The target was a DNA (cytosine-5-)-methyltransferase, or possibly one domain of it, with the sequence: MKVLSCFDGMSCGQIAFERAGIPVEKYYASEIDKYAIQVTQANYPDTVQLGSITEWRNWNIENPDIIIGGSPCQGFSFAGKRLNFEDEQSKLFFVFADILKHYKPKYFLLENVIMKAEYNDVISGILGEIYPECVHQTELFRTGRLEPIEINSALVSAQNRWRLYWTNIPGVTQPKDKGILLKDIIENYDGKSEIISATIGNSKKFYGENNSGKSYCLIKNHCFGIKLNDEYRLFSPIECERLQTVPDNYTNHVSNSQRYKMLGNGWTVDVIAHIFSFIPESTVFIDHTVPIGTIRRIL

The starting design was a 74-residue minibinder: MFDKYTVTKNDDDSIEVILESEDGSDKMTFIFDDDVSLEDVFEFLVENIGINSAYFLYDHLDDEDKEALLDWIR

Folding the sequences together gives this model.
Amino acid sequence: MKVLSCFDGMSCGQIAFERAGIPVEKYYASEIDKYAIQVTQANYPDTVQLGSITEWRNWNIENPDIIIGGSPCQGFSFAGKRLNFEDEQSKLFFVFADILKHYKPKYFLLENVIMKAEYNDVISGILGEIYPECVHQTELFRTGRLEPIEINSALVSAQNRWRLYWTNIPGVTQPKDKGILLKDIIENYDGKSEIISATIGNSKKFYGENNSGKSYCLIKNHCFGIKLNDEYRLFSPIECERLQTVPDNYTNHVSNSQRYKMLGNGWTVDVIAHIFSFIPESTVFIDHTVPIGTIRRIL
Amino acid sequence: MFDKYTVTKNDDDSIEVILESEDGSDKMTFIFDDDVSLEDVFEFLVENIGINSAYFLYDHLDDEDKEALLDWIR
């Protein structure tokens, strides 16, 4: 499969294709963050780095079978606006839409944070115009819109993280609840003490504690961890990798500060792998070298 | 699973949101400083608990504050 990844970050998309058992012939990545590129190239050295998405008309690439992209996560600050008609983030969505119009790949995936209904309607309307065959004449699609799916990463990880996913991949459902808890991912856990998910020290935005067995939604400002035996500590980089279902030490090619930042902005890989498992050309177990002991997803 | 929620404006003007299971065994808390805008409160809540669950915050607001969040509701 030939892939174009817009806003590629640390290439969570490549991990997701592996887990879905989908062979990748070529992976084109648009990314400008040198630390994200460093992590990508360390794990996937054959990745074709394209640079800024604004230069896309100058790219000399083979037609992709799938185009994927995710908006940058800004945390919960209002200053981190997602989309409106007049900001830089709105411009990036329209560049992504123009790339989709130009290539018209068989599949696309767009991830974003939950936004105001007006902004969601703009995205859904534009995507419905690009893929009118994916807008069904049911009551759900009467508006000419390609509507998103809201998924909580807590179904496949130990993190609460609600995101929107627009795709023309057919038949995508909610993932089954894997029952993964903080106790399953914490380093050096004693096996018996209560784990309380918590903000650590002076959070810029809020304070919170929860005993649900799931973390709060990770953000790029590293301020989350646990209370265990009445002591507070931050999540380690490996624990943040596990919260995003990224392999241990995947990001151990940059400083810990850069690891926390990109993991806070990253995807929960197993949500994306779940969505990719619905691609009809699908999983090729014979074409992929899956490491022994890796759980292969078969659906 | 959370079945019960409570929204409180504290004496220091901080906003506290508490989600509890029916038997009270599971609890999730959010305490926002008084300088956090209502839109930022709602944005963070939807990222952690989803849009449908975050609508219970809306039900606890006075009419002026409800008006500020109308753009989130279809």

The site consisted mostly of target loops. The binder's third strand paired with the backbone of target Tyr207, Glu209 and Asn211, turning side chains toward target Phe206 and Tyr216. Its first helix reached target Ile114, Trp162 and Cys217, its second met Glu150, and its third lay against Met115, Lys116 and Ala117. All structures here were predicted, and every binding outcome was computed from their interfaces rather than measured. Each variant was compared with the baseline, the best design up to that point, and all mutations refer to the binder.

The first variant, Glu47Gln + Trp72Phe, lowered computed binding sharply. Glu47, in the first helix, had formed a backbone hydrogen bond with target Trp162, while Trp72, in the third, had rested on target Met115 and Lys116. The variant could not be placed reliably, so its contacts were unknown. Glutamine retains the backbone groups, whereas phenylalanine offers less surface than tryptophan, making lost packing a plausible cause.

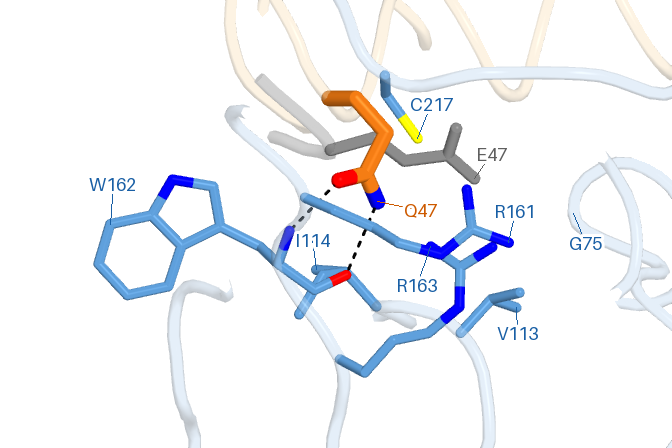
Glu47Gln near target Ile114, Trp162 and Arg163, with the old side chain gray, the new one orange and target residues blue. In every panel, a dashed line is a polar contact in that particular model; the text follows the consensus of the predictions, so the two can differ.

With Asp40Pro + Arg74Gln, computed binding also fell steeply, and no dependable complex emerged. Asp40 had touched target Phe78 from the first helix, which proline could distort because it lacks an amide hydrogen. The terminal Arg74 had packed against target Ala117 and formed a salt bridge with Asp121, although it also lay near the like-charged Arg145. Glutamine cannot form that bridge, so either mutation could have been responsible.

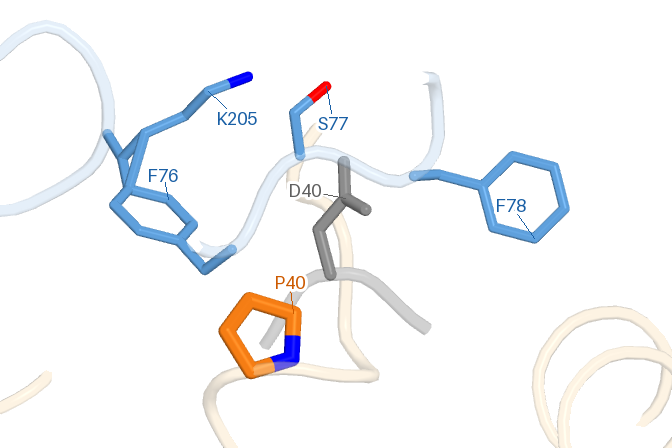
Asp40Pro, overlaid on the baseline pose, near target Phe76, Phe78 and Lys205.

Glu43Trp + Val46Arg sent computed binding far down and left the binder's position uncertain. Both residues lay in the first helix, where Glu43 had only grazed target Phe76, Ser77 and Phe78, and Val46 had packed against target Ile114. A long, charged arginine probably suited that hydrophobic contact poorly, though the bulky tryptophan may also have interfered.

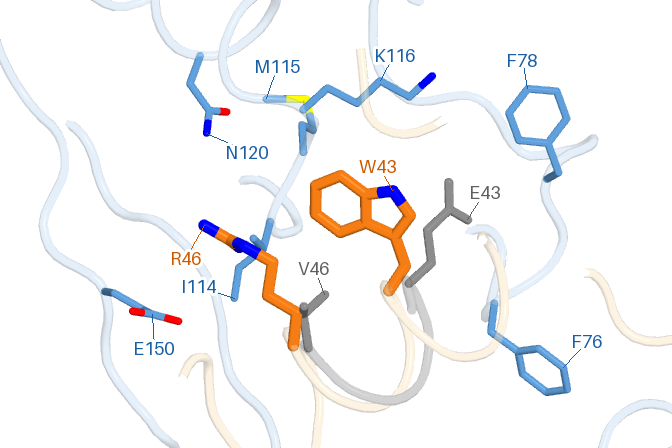
Val46Arg and Glu43Trp, overlaid on the baseline pose, near target Phe76, Phe78 and Ile114.

For Met28Lys + Ile51Lys, computed binding again dropped heavily, without a trustworthy pose. Met28, on the pairing strand, had lain against target Asn210 and Tyr216, and Ile51, in the second helix, had hydrogen-bonded through its backbone to target Glu150. Placing a charge where methionine had covered an aromatic ring may have been costly, but the mutations were not separated.

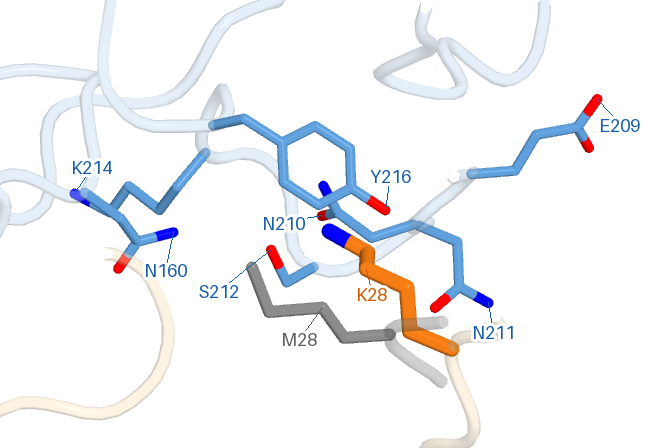
Met28Lys, overlaid on the baseline pose, near target Asn210 and Tyr216.

Glu43Met + Phe44Leu raised computed binding and became the baseline. Met43 made no persistent target contact, while Leu44 kept the packing of Phe44 on target Phe206 and extended it to Lys205. Leucine may have fitted better there, or the loss of the charge at 43 may have helped.

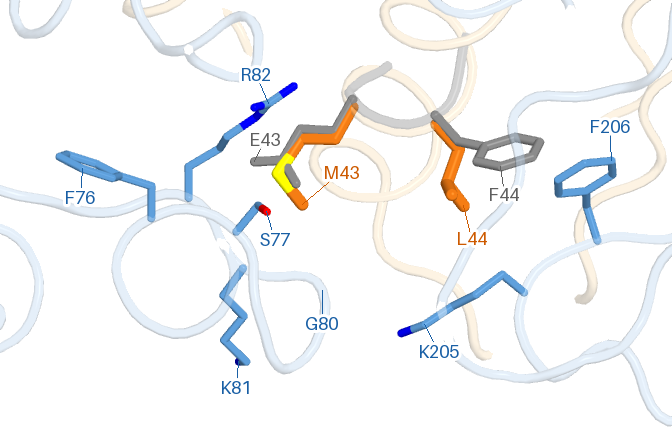
Phe44Leu and Glu43Met near target Phe76, Ser77, Lys205 and Phe206.

Leu44Tyr + Glu47Gln left computed binding about level, and the baseline was retained. Tyr44 touched target Lys205 but no longer Phe206. Gln47 preserved the backbone bond to target Trp162 and exchanged packing on Cys217 for hydrogen bonds to Arg163 and the Ile114 backbone. This tolerance of glutamine pointed toward Trp72Phe as the cause of the first variant's decline, although the surrounding sequence differed.

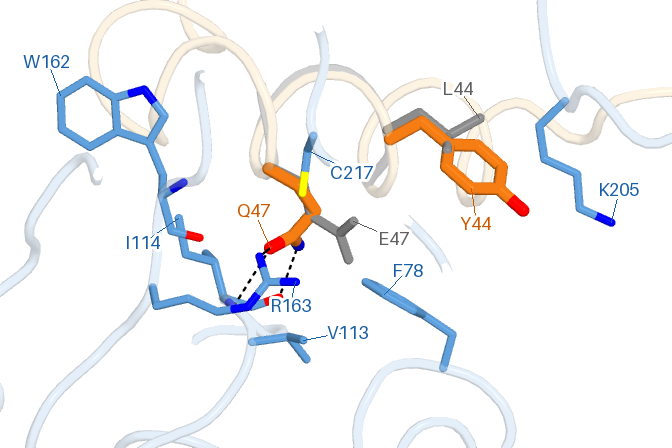
Glu47Gln and Leu44Tyr near target Ile114, Trp162, Arg163 and Lys205.

Little changed in computed binding with Thr29Ile + Met43Arg, which was not adopted. Lacking a hydroxyl, Ile29 lost the side-chain hydrogen bond to the backbone of target Glu209, but its own backbone still bonded to Glu209 and Tyr216. Arg43 gained packing on target Phe78. Either both changes mattered little or they offset each other.

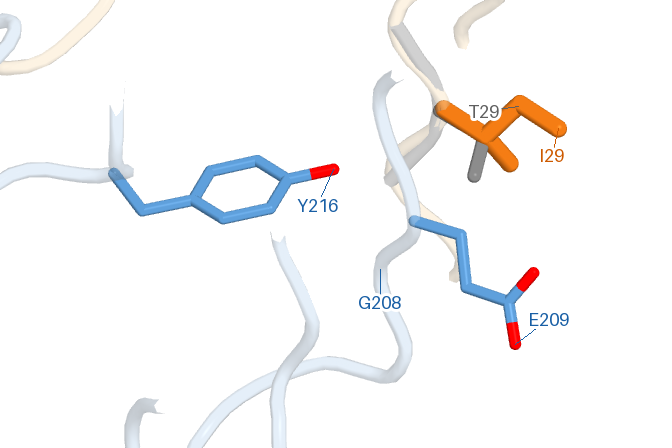
Thr29Ile beside target Gly208, Glu209 and Tyr216.

Phe32His + Leu44Tyr brought computed binding down markedly, and the model settled on no reliable arrangement. In the baseline, both Phe32, on the pairing strand, and Leu44 had packed against target Phe206. Since Tyr44 had been tolerated earlier, the smaller, more polar histidine was the likelier cause, perhaps compounded by disturbing both partners of Phe206 at once.

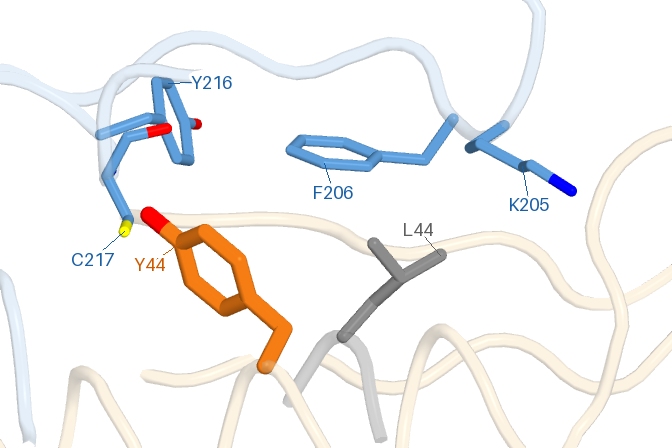
Leu44Tyr, overlaid on the baseline pose, near target Lys205, Phe206 and Tyr216.

Under Lys27Leu + Leu44Gln, computed binding held steady and the baseline stood. Residue 27 bonded to target Asn211 through its backbone, which leucine did just as lysine had. Gln44 still packed on target Lys205 and Phe206, suggesting that this position did not require a hydrophobic tip.

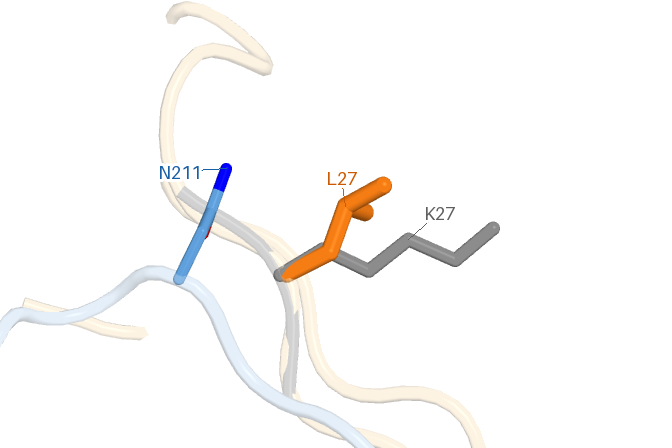
Lys27Leu beside target Asn211.

Leu44Glu + Ile51Arg likewise made no appreciable difference to computed binding and was set aside. Glu44 maintained the packing on target Lys205 and Phe206. Arg51 replaced the backbone bond to target Glu150 with a salt bridge and also bonded to the Met115 backbone. Meanwhile, binder Glu47 lost its packing on Cys217, and binder Asn48 its bond to Trp162, possibly cancelling any benefit. A positive charge was thus acceptable at 51, casting more suspicion on the earlier Met28Lys.

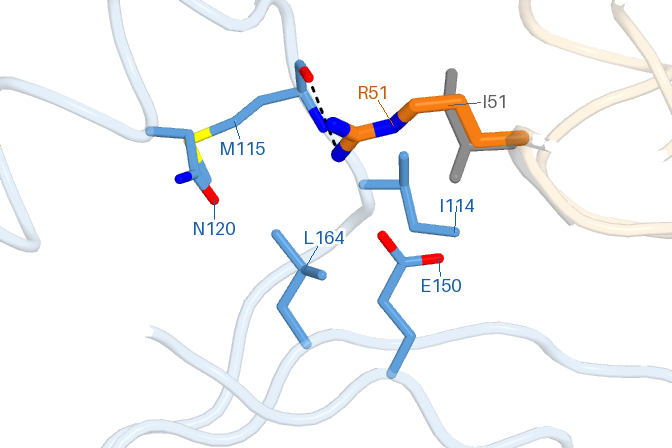
Ile51Arg near target Ile114, Met115 and Glu150.

Computed binding after Leu44Tyr + Asp71Glu was essentially unchanged, so the baseline remained. This time Tyr44 reached both target Lys205 and Phe206. In the third helix, Glu71 kept the salt bridge to target Lys116 and lost the packing against it, while gaining a backbone bond to Ala117 and escaping the nearby negative charge of Glu118. Either acid appeared adequate there.

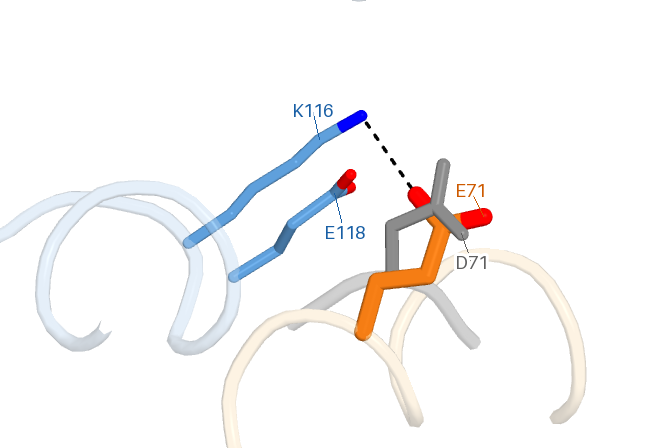
Asp71Glu near target Lys116 and Glu118.

Computed binding went up with Leu44Arg + Ile51Leu, and both mutations were carried forward. Arg44 packed on target Lys205 and Phe206 as leucine had, presumably using its long aliphatic stem. Leu51 retained the backbone bond to target Glu150 and added packing on Ile114 and Glu150, while binder Glu39 came to rest against target Lys116. Leucine branches farther from the backbone than isoleucine and may have filled this space better, but neither mutation was tested alone.

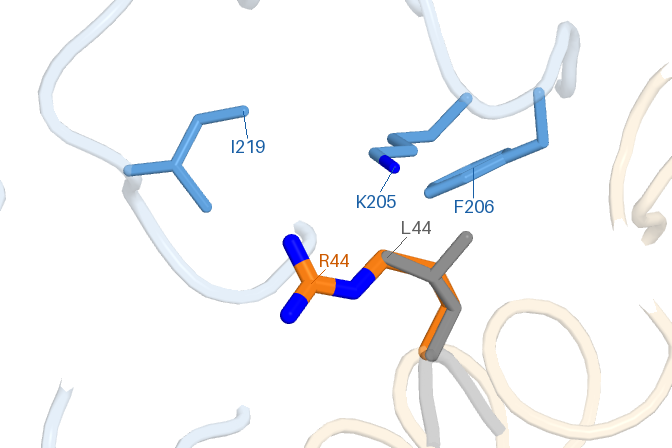
Leu44Arg near target Lys205, Phe206 and Ile219.

Phe32Leu + Ser37Ala produced a large fall in computed binding. Loop residue 37 had no lasting target contact before or after. Leu32 still touched target Phe206, but binder Arg44 lost both Lys205 and Phe206, and binder Asp33 and Asp35 engaged Lys205 instead. Together with the histidine result, this suggested that the phenylalanine ring helped organize the local packing, though an effect of Ala37 on the fold could not be excluded.

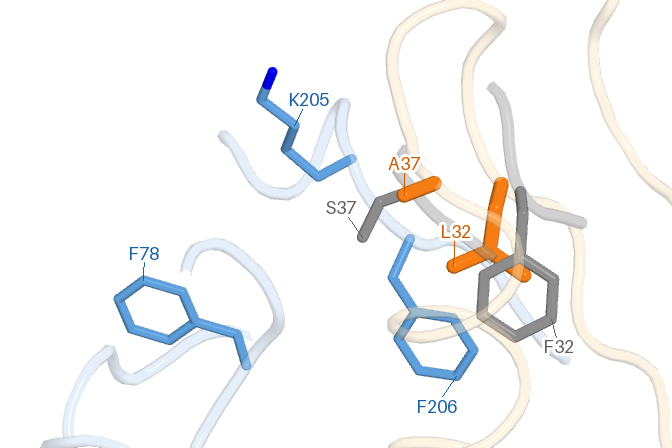
Phe32Leu and Ser37Ala near target Phe78, Lys205 and Phe206.

Phe2Met + Arg44Lys reduced computed binding and was discarded. Met2, in the N-terminal loop, packed on target Ser212, which Phe2 had only brushed, and Lys44 preserved the contacts with target Lys205 and Phe206. Elsewhere, binder Trp72 gained packing on target Ile114, while binder Glu47 lost a salt bridge to target Arg163. That loss may have contributed, but the contacts at the mutated positions did not explain the decline.

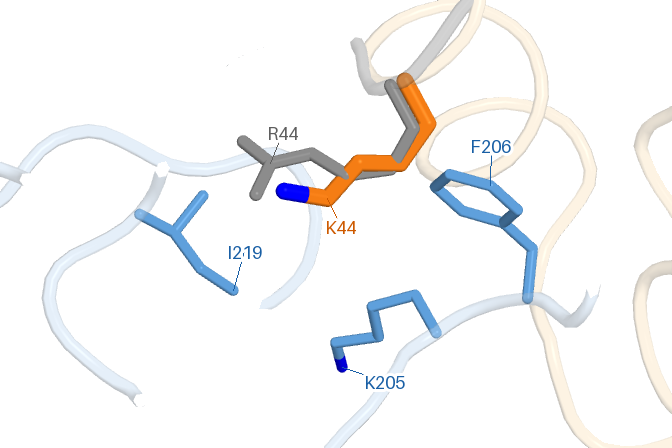
Arg44Lys near target Lys205, Phe206 and Ile219.

The best design overall therefore differed from the start by Glu43Met + Phe44Arg + Ile51Leu. It had higher computed binding than the start and a confidently predicted interface, and its sequence was: MFDKYTVTKNDDDSIEVILESEDGSDKMTFIFDDDVSLEDVFMRLVENIGLNSAYFLYDHLDDEDKEALLDWIR

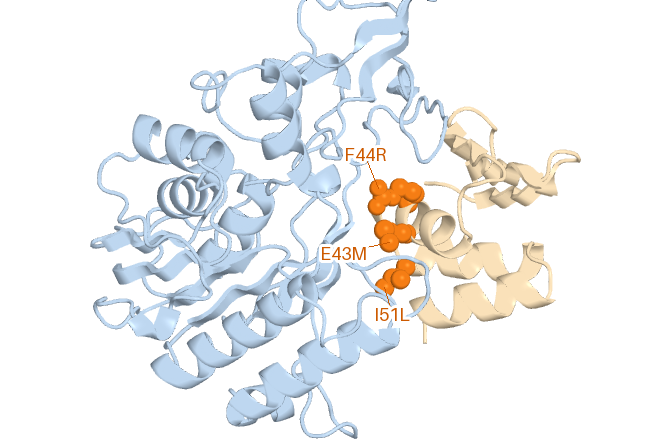
The whole final complex, with the target pale blue, the binder pale orange and the side chains that differ from the start as orange spheres.

The predictions favored a binder that paired a strand with target Tyr207, Glu209 and Asn211 and surrounded the target's nonpolar residues with matching side chains. Binder positions 27, 29 and 31 acted mainly through the backbone, and the first two accepted substitution. Packing on target Phe206 and Tyr216 came from binder Met28, Phe30 and the aromatic Phe32. Target Ile114 was met by the aliphatic Val46 and Leu51, and target Met115 and Lys116 by the large ring of Trp72. Binder Glu47 and Asn48 bonded to target Trp162 through the backbone, while acids at 40 and 47 complemented target Lys205 and Arg163. Position 44 tolerated varied side chains long enough to pack on Lys205, with arginine present in the best design.

The predictions disfavored variants with positive charge at 28 or 46, a smaller residue at 32 or 72, or proline at 40. Because every mutation was made as part of a pair, these assignments remained inferences, with the need for phenylalanine at 32 the best supported.